A tyrosine in a loop of the bacterial small ribosomal subunit protein uS8 is the most distinctive residue of this target site. It follows a phenylalanine, a glutamate and a glycine, and both chains of the starting antibody Fv gather around it.

Target sequence: MSQDPIADFLAAFKNGLMRNKPYIDFPASKILGDILKIMENRGFLVNFKKITDNNQGFFRIFPKYEGKKPVLRGAERVSKPSGRKYASVKDIPVVFEGYGICIMSTPRGLMDGDAAKSANCGGEVICRLW

Starting design: VH: QVELVQSGAEVKKPGESLKISCKGSGYTFTDHSIGWVRQAPGKGLEWMGIIFPEVDFPRYSPSFQGQVTISADKSISTAYLQWSSLKASDTAMYYCARGMRESRSRALDYWGQGTLVTVSS VL: DIALTQPASVSGSPGQSITISCTGTSSDGGKFTYVSWYQQHPGKAPKLMIYEYTKRASGVSNRFSGSKSGNTASLTISGLQAEDEADYYCSSFVSNLPIHVFGGGTKLTVL

The predicted pose of the binder on its target:
């Protein structure tokens, strides 16, 4: 029973990258699936697959590497169960001059900050990736 | 007031190492990226890469990945461009430039004076 | 294949307006975002003129303007003057990589 599965995922993913793992497995969930799609679209992953088992299933996630270095250099949980963080369209964070992204939870679903700005949606700032 | 001062011109031979510097002043160094741009004699500008000194987060153009190292020492507000083994084709002017903090264009608003690197036998 | 294509040269007479184009191409369908323009006089460092397609950098004459249409950004210089003779570079960010690129440059000659 995790208090913050998104934070747990980000930690597990970063640890896997430090070991240059070809893939990282993590319990499946709707919100993680949405996060992984954004990460794939922004070039942090090669792909990911959902593998069904006798339980909720898990994602097998294939990180993208440039040589021996992962494309994802860092990740930070922003909005937490202990303290939610929101931004209007005007205040959507720019992560490291746009070389990173933020993931927003909006009324139209999860999207990166650029997509949220294009959709004229504010929302909850889930995490920062770079 | 914002100023980027680069190290002086270098004359080197192939196979030698080199580290050139770019010192920023007049602003909070860790609030901005530093990019490196090459210009070979008579040629255009080539983006080599960028670093975010606060988190030691470099990114490289594919053309330069593995060929140079971009680093920074935030305690002395200085960014570096380094080669382990120079080639004659590395002969060029090298500029550092500061990234605009609040622009999605990734524009480079202040530029150093350039460091001429000449690599010849 | 990621490229910003500019004409190699453009010319105009004093007082005229000229436009320099910058067109992005990508083999994977990725899109260039937010074009900036730089002016470089011989022997000098580049100077930022325009960022975010249309915004003038501090101290840049209103004779310089930027625009975009589809995958093409344009720099327009009105009331052309002798001191505008320089090389002009566009640059853009390719968000899905992510990296930054420069165009090949355009030599502006004032006749």
């Amino acid at each position: 029973m995790s208090q913050d599965p998104i934070a747990d995922f980000l930690a597990a993913f970063k640890n896997g990258l430090m070991r240059n793992k070809p893939y990282i497995d993590f319990p499946a969930s709707k919100i993680l699936g949405d996060i992984l799609k954004i990460m794939e679209n922004r070039g942090f992953l090669v792909n990911f697959k959902k593998i069904t088992d006798n339980n909720q299933g898990f994602f097998r996630i294939f990180p993208k590497y440039e040589g021996k270095k992962p494309v994802l250099r860092g990740a930070e949980r922003v909005s937490k169960p202990s303290g939610r963080k929101y931004a209007s369209v005007k205040d959507i964070p720019v992560v490291f001059e746009g070389y990173g992204i933020c993931i927003m939870s909006t009324p139209r679903g999860l999207m990166d900050g650029d997509a949220a700005k294009s959709a004229n949606c504010g929302g909850e700032v889930i995490c920062r990736l770079w | 007031q914002v100023e980027l001062v680069q190290s002086g011109a270098e004359v080197k031979k192939p196979g030698e190492s080199l580290k050139i510097s770019c010192k920023g002043s007049g602003y909070t160094f860790t609030d901005h990226s530093i990019g490196w741009v090459r210009q070979a004699p008579g040629k255009g500008l080539e983006w080599m890469g960028i670093i975010f000194p606060e988190v030691d987060f470099p990114r490289y153009s594919p053309s330069f990945q593995g060929q140079v190292t971009i680093s920074a020492d935030k305690s002395i507000s200085t960014a570096y461009l380094q080669w382990s083994s120079l080639k004659a084709s590395d002969t060029a002017m090298y500029y550092c430039a500061r990234g605009m903090r609040e622009s999605r264009s990734r524009a480079l608003d202040y530029w150093g004076q350039g460091t001429l690197v000449t690599v010849s036998s | 294949d990621i490229a910003l294509t500019q004409p190699a040269s453009v010319s105009g007479s004093p007082g005229q307006s000229i436009t320099i184009s910058c067109t992005g191409t990508s083999s994977d369908g990725g899109k260039f975002t937010y074009v900036s323009w730089y002016q470089q006089h011989p022997g000098k460092a580049p100077k930022l003129m325009i960022y975010e397609y249309t915004k003038r950098a501090s101290g840049v004459s209103n004779r310089f303007s930027g625009s975009k249409s589809g995958n093409t950004a344009s720099l327009t210089i009105s009331g052309l003057q002798a001191e505008d003779e320089a090389d002009y570079y566009c640059s853009s960010f390719v968000s899905n990589l992510p990296i930054h690129v420069f165009g090949g440059g355009t030599k502006l000659t004032v006749l």

All structures and effects on binding are computed, not measured, and each outcome reflects how a prediction rates the interface. Numbering runs sequentially along each chain and follows no antibody scheme. Each candidate is compared with its parent, the best design so far.

## Candidate 1: heavy-chain D56R

Heavy-chain D56R reverses the charge of a CDR-H2 residue that only grazes target R73. The modelled interaction is about as strong as before, and the starting design remains the parent. The arginine finds no lasting partner, which suggests that charge matters little here.

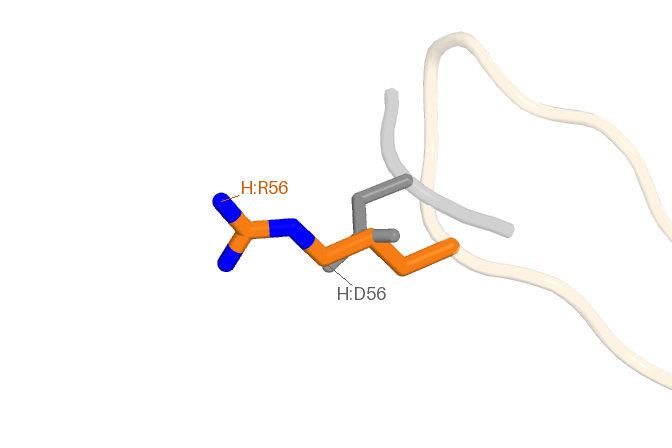
Heavy-chain D56R, with the old side chain gray and the new one orange; target residues, blue in the close-ups, are too distant to appear here. Here and below, any dashes link polar atoms that lie close in one sampled model; some don't hold up in repeat predictions, and the text doesn't count them.

## Candidate 2: heavy-chain I50W, F57Q and R106L

In CDR-H2, heavy-chain I50W enlarges a residue resting on target Y99, and F57Q removes a ring lying against target R73, F96, Y99 and W130. In CDR-H3, R106L replaces an arginine that hydrogen-bonds to the backbone of target E97 and G98 and also touches Y99.

The candidate comes out far behind in the prediction and is dropped. It has no reliable placement on the target, so its contacts cannot be read. Crowding by the tryptophan and lost hydrogen bonds are both plausible causes, but neither is isolated.

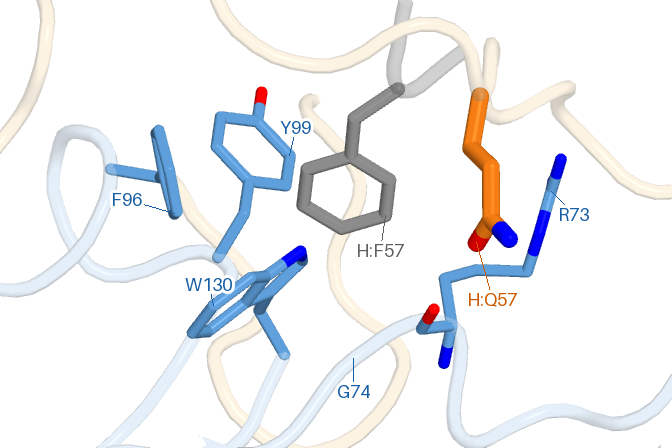
Heavy-chain F57Q, laid onto the parent's pose, with target R73, F96, Y99 and W130.

## Candidate 3: heavy-chain S33G

Heavy-chain S33G removes a CDR-H1 serine that hydrogen-bonds to target E97 through both backbone and side chain. The edit is expected to help and is carried forward. Glycine keeps the backbone bond, and heavy-chain R104 gains a bond to the backbone of target P93. The hydroxyl appears dispensable, and its removal may let the glutamate settle more comfortably.

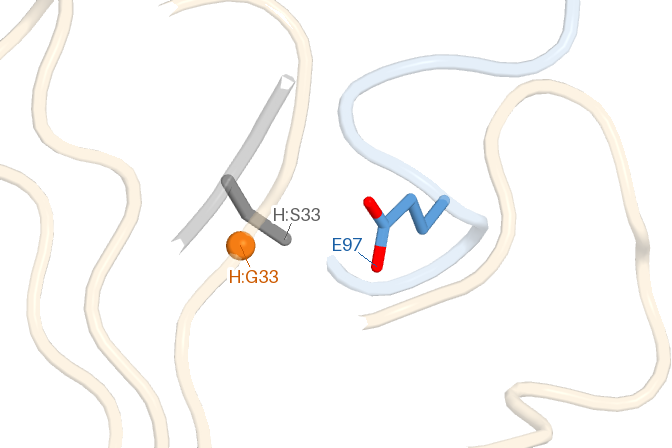
Heavy-chain S33G beside target E97.

## Candidate 4: heavy-chain F52T

Heavy-chain F52T puts a small polar residue in place of the CDR-H2 ring that contacts target F96, E97 and Y99. The modelled interaction gets much weaker, so the parent stays. No dependable pose emerges, probably because threonine cannot cover the same stretch of target loop.

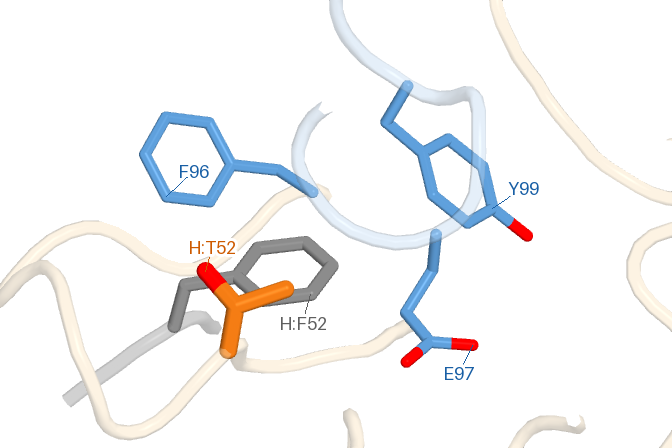
Heavy-chain F52T with target F96, E97 and Y99.

## Candidate 5: light-chain N96R

Light-chain N96R adds a positive charge in CDR-L3, where the asparagine brushes target N41, R42 and G43. The prediction is essentially unchanged, and the edit is not kept. The arginine only skims target N41 and R42, apparently too loosely to matter.

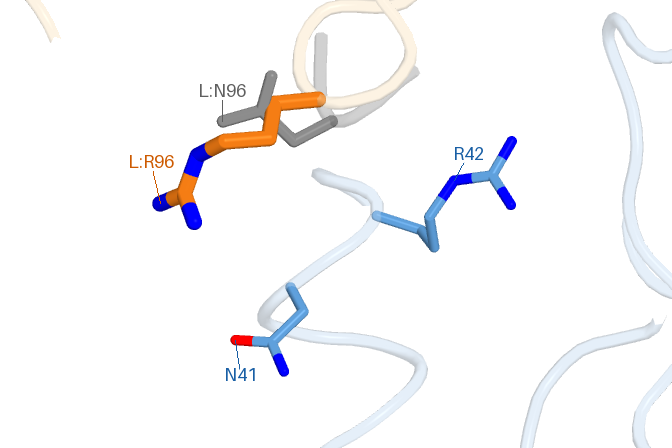
Light-chain N96R near target N41 and R42.

## Candidate 6: heavy-chain F52E

Heavy-chain F52E substitutes an acid for the ring against target F96, E97 and Y99. This candidate underperforms badly in silico and is set aside. As with threonine, the pose is uncertain. Repulsion from target E97 may contribute, but loss of the aromatic surface would explain both results.

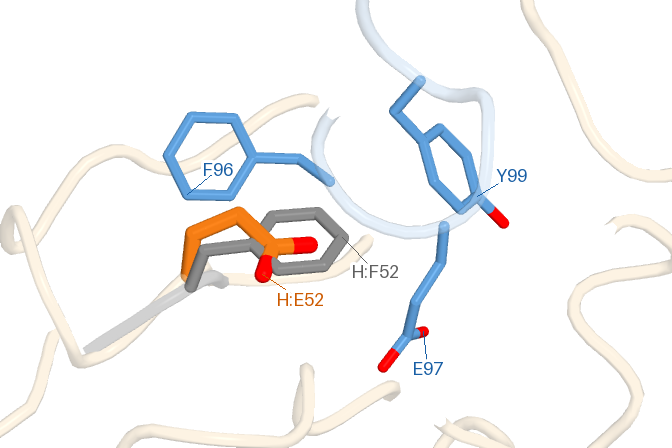
Heavy-chain F52E, laid onto the parent's pose, with target F96, E97 and Y99.

## Candidate 7: light-chain S95T

Light-chain S95T adds a methyl group to a CDR-L3 residue whose backbone hydrogen-bonds to target R42. It comes out level in the prediction, leaving the parent in place. Threonine retains only a glancing contact with that arginine, so the bond seems to contribute little.

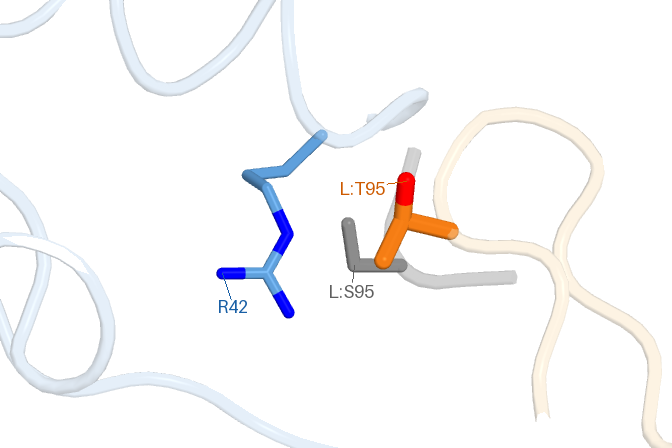
Light-chain S95T beside target R42.

## Candidate 8: light-chain H100Q

Light-chain H100Q replaces a CDR-L3 histidine at the fringe of target Y99. The candidate outperforms the parent in silico and takes its place. Glutamine touches the tyrosine just as lightly, so the contacts do not explain the gain.

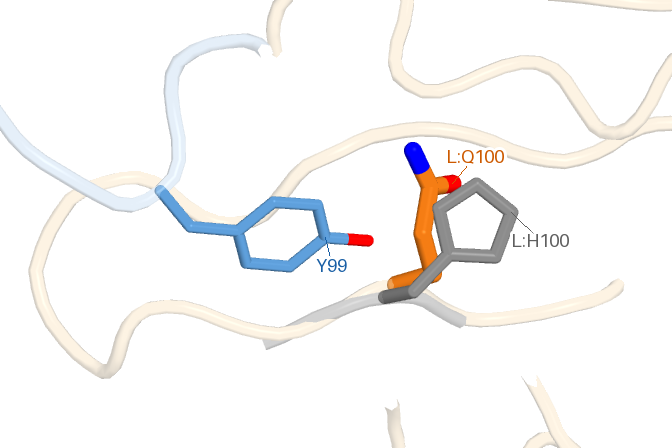
Light-chain H100Q beside target Y99.

## Candidate 9: heavy-chain R106G and light-chain F93L

Heavy-chain R106G removes an arginine that bonds to the backbone of target E97 and G98, lies against G98 and Y99, and forms a salt bridge with D114, while sitting near the like charge of target R42. Light-chain F93L trims a CDR-L3 residue resting on target Y99.

The modelled interaction gets stronger, and both edits join the parent. The glycine makes a backbone-to-backbone hydrogen bond with target E97, and the leucine contacts target G98 and Y99. Heavy-chain R104 now leans on target K117, despite their like charges, and light-chain N96 on target R42. Less bulk may let the loops fit more closely, though neither edit can be credited alone.

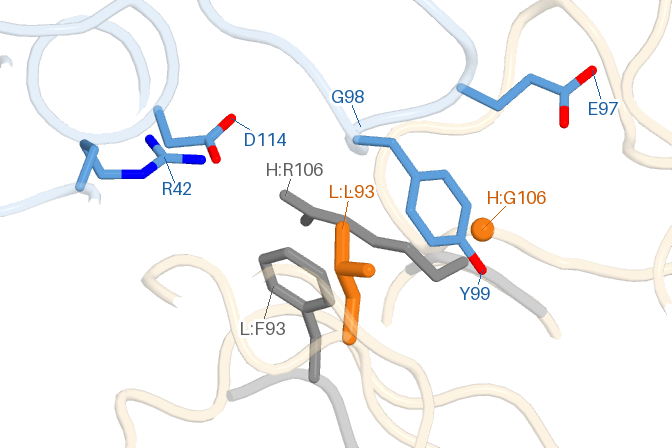
Heavy-chain R106G and light-chain F93L with target R42, E97, G98, Y99 and D114.

## Candidate 10: heavy-chain R101F and G106A, light-chain P98L

Heavy-chain R101F changes a CDR-H3 residue that grazes target V94 and E97, and G106A adds a methyl to the glycine bonded to target E97. Light-chain P98L replaces a CDR-L3 proline lying on target Y99.

Together they are expected to hurt greatly, and none is kept. The phenylalanine has no stable contact, the alanine keeps the backbone bond and meets target Y99, and the leucine shifts to target F44. Light-chain Q100 gains a hydrogen bond to target Y99, while heavy-chain R59 loses its salt bridge to target E66. The methyl may crowd the tyrosine, but the cause is unresolved.

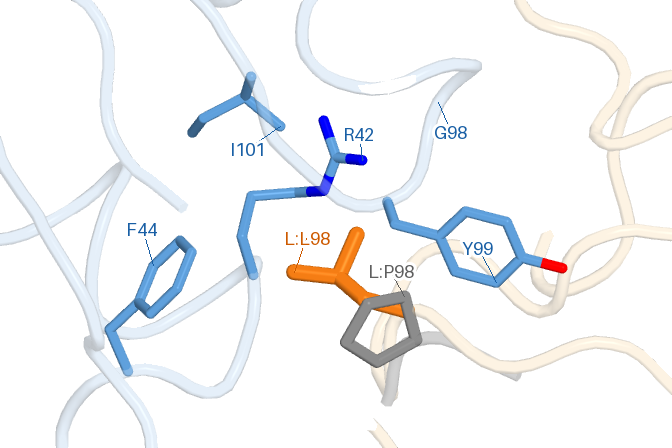
Light-chain P98L with target R42, F44, G98, Y99 and I101.

## Candidate 11: heavy-chain S103N

Heavy-chain S103N enlarges a CDR-H3 residue in faint contact with target V94, E97 and G98. Predicted binding holds steady, and the parent is unchanged. Asparagine stays equally peripheral, and heavy-chain R104 loses its bond to the backbone of target P93 at no apparent cost.

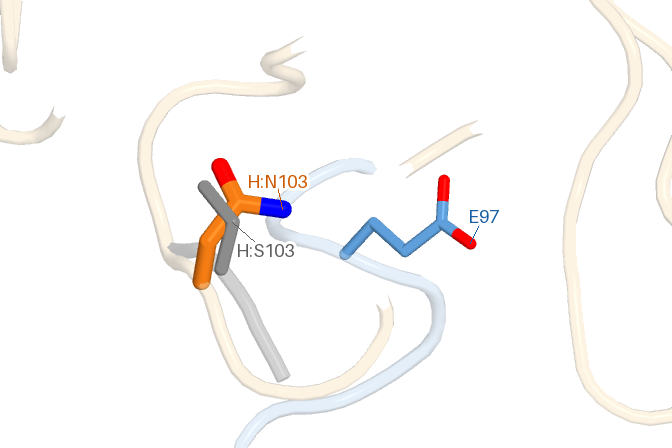
Heavy-chain S103N near target E97.

## Candidate 12: heavy-chain F57L and G106K, light-chain L93I

Heavy-chain F57L replaces the ring on target R73, F96, Y99 and W130, and G106K puts a long side chain on the residue bonded to target E97. Light-chain L93I moves the branch point of the side chain against target G98 and Y99.

The candidate comes out behind in the prediction and is dropped. The new leucine no longer reaches target Y99, and the isoleucine loses steady contact altogether. The lysine touches target Y99 and bonds to the backbone of G98 instead of E97. Light-chain Q100 and heavy-chain R59 gain contacts with that tyrosine, but contacts with target E66, K117 and R42 are lost. A poorer fit around the target loop is a likely reason, though no edit is isolated.

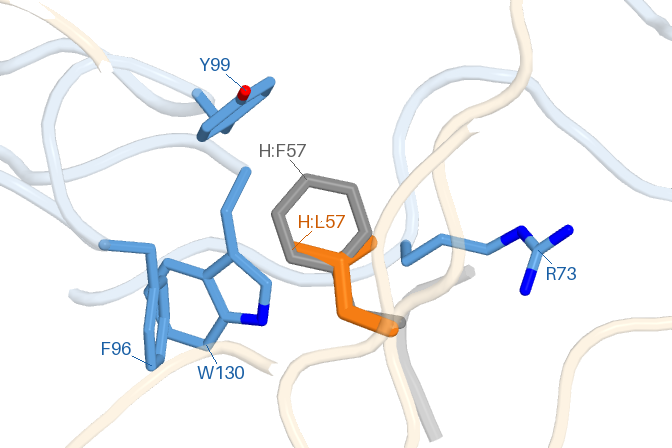
Heavy-chain F57L with target R73, F96, Y99 and W130.

## Candidate 13: heavy-chain S103N and R104L, light-chain N96E

The peripheral heavy-chain edit S103N returns alongside R104L. That CDR-H3 arginine forms a salt bridge with target D114, bonds to the backbone of I92 and P93, and lies against V94 and K117. Light-chain N96E makes the residue on target R42 acidic.

The modelled interaction gets far weaker, so the parent stands. The leucine keeps the packing but none of the polar bonds, the asparagine remains marginal, and the glutamate only brushes target N41. Since S103N alone is neutral, suspicion falls on the other edits, perhaps through lost contact with target D114 or R42.

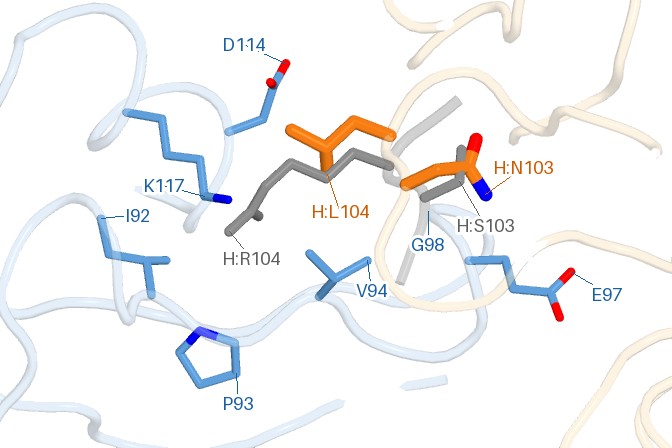
Heavy-chain R104L and S103N with target I92, P93, V94, E97, D114 and K117.

## Candidate 14: heavy-chain V55I, M100S and R101K

Heavy-chain V55I enlarges a CDR-H2 residue on target F96. In CDR-H3, M100S and R101K alter residues that skim target E97 and, for the arginine, V94. The candidate ties with the parent in silico and is not adopted. The edited positions keep their contacts, while light-chain S95 meets target R42 and light-chain K55 nears the like charge of target K117. The edits seem tolerated, although opposing effects could cancel.

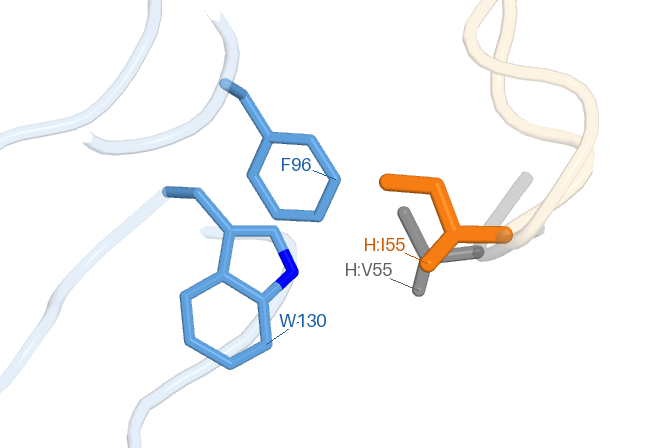
Heavy-chain V55I with target F96 and W130.

## Candidate 15: heavy-chain F57V and R104H, light-chain P98L

Heavy-chain F57V shrinks the residue spanning target R73, F96, Y99 and W130. R104H, on the same chain, replaces the arginine that pairs with target D114 and contacts I92, P93, V94 and K117. Light-chain P98L again replaces the proline on target Y99.

This combination comes out ahead in the prediction and is kept. The valine touches only target R73, the histidine rests on and hydrogen-bonds to target D114, and the leucine reaches both target F44 and Y99. Light-chain Q100 bonds to that tyrosine, heavy-chain R59 trades its salt bridge with target E66 for a bond to the backbone of V71, and light-chain S95 loses its bond to target R42. Keeping a polar partner for target D114 while extending the light-chain packing may explain the gain, but the credit belongs to the set.

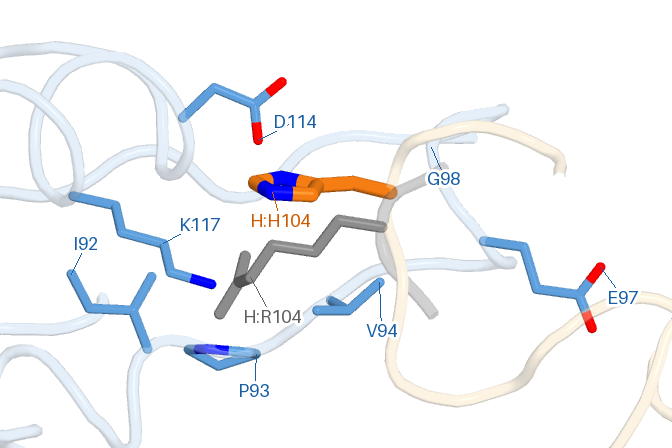
Heavy-chain R104H with target I92, P93, V94, D114 and K117.

## The resulting design

Candidate 15 is the best overall, far ahead of the start in the prediction. It carries heavy-chain S33G, F57V, R104H and R106G, and light-chain F93L, P98L and H100Q.

Final design: VH: QVELVQSGAEVKKPGESLKISCKGSGYTFTDHGIGWVRQAPGKGLEWMGIIFPEVDVPRYSPSFQGQVTISADKSISTAYLQWSSLKASDTAMYYCARGMRESHSGALDYWGQGTLVTVSS VL: DIALTQPASVSGSPGQSITISCTGTSSDGGKFTYVSWYQQHPGKAPKLMIYEYTKRASGVSNRFSGSKSGNTASLTISGLQAEDEADYYCSSLVSNLLIQVFGGGTKLTVL

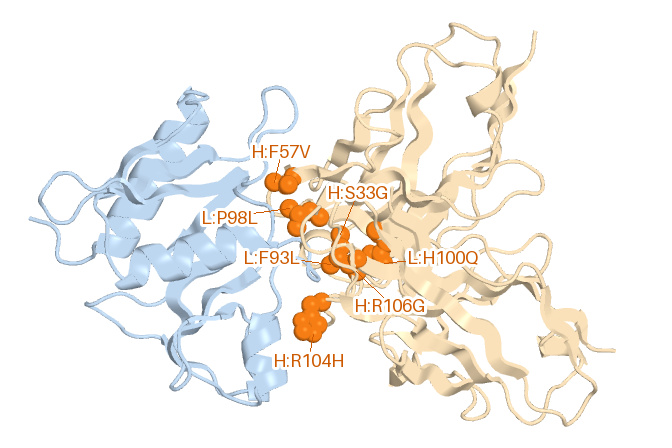
The whole final complex, with the target pale blue, the binder pale orange and the side chains that differ from the start as orange spheres.

## What this target wants

The predictions favor a close hydrophobic fit around the target loop from F96 to Y99. Heavy-chain W47, I50 and F52 and light-chain L93 and L98 surround the tyrosine, with light-chain Q100 as its hydrogen-bond partner, while heavy-chain E54 and V55 lie against target F96. The aromatic ring at heavy-chain 52 is the clearest requirement, whereas the ring at heavy-chain 57 can give way to valine in a suitable combination.

For target E97, the predictions favor backbone hydrogen bonds from glycines at heavy-chain 33 and 106. For target D114, they favor a hydrogen-bonding side chain, histidine or arginine, at heavy-chain 104. The salt bridge to target E66 appears expendable.

They disfavor a small polar or acidic residue at heavy-chain 52. Less certainly, since the evidence comes from combined edits, they disfavor a side chain at heavy-chain 106 and a purely hydrophobic one at heavy-chain 104. Adding arginine at the rim, at heavy-chain 56 or light-chain 96, brings no predicted benefit.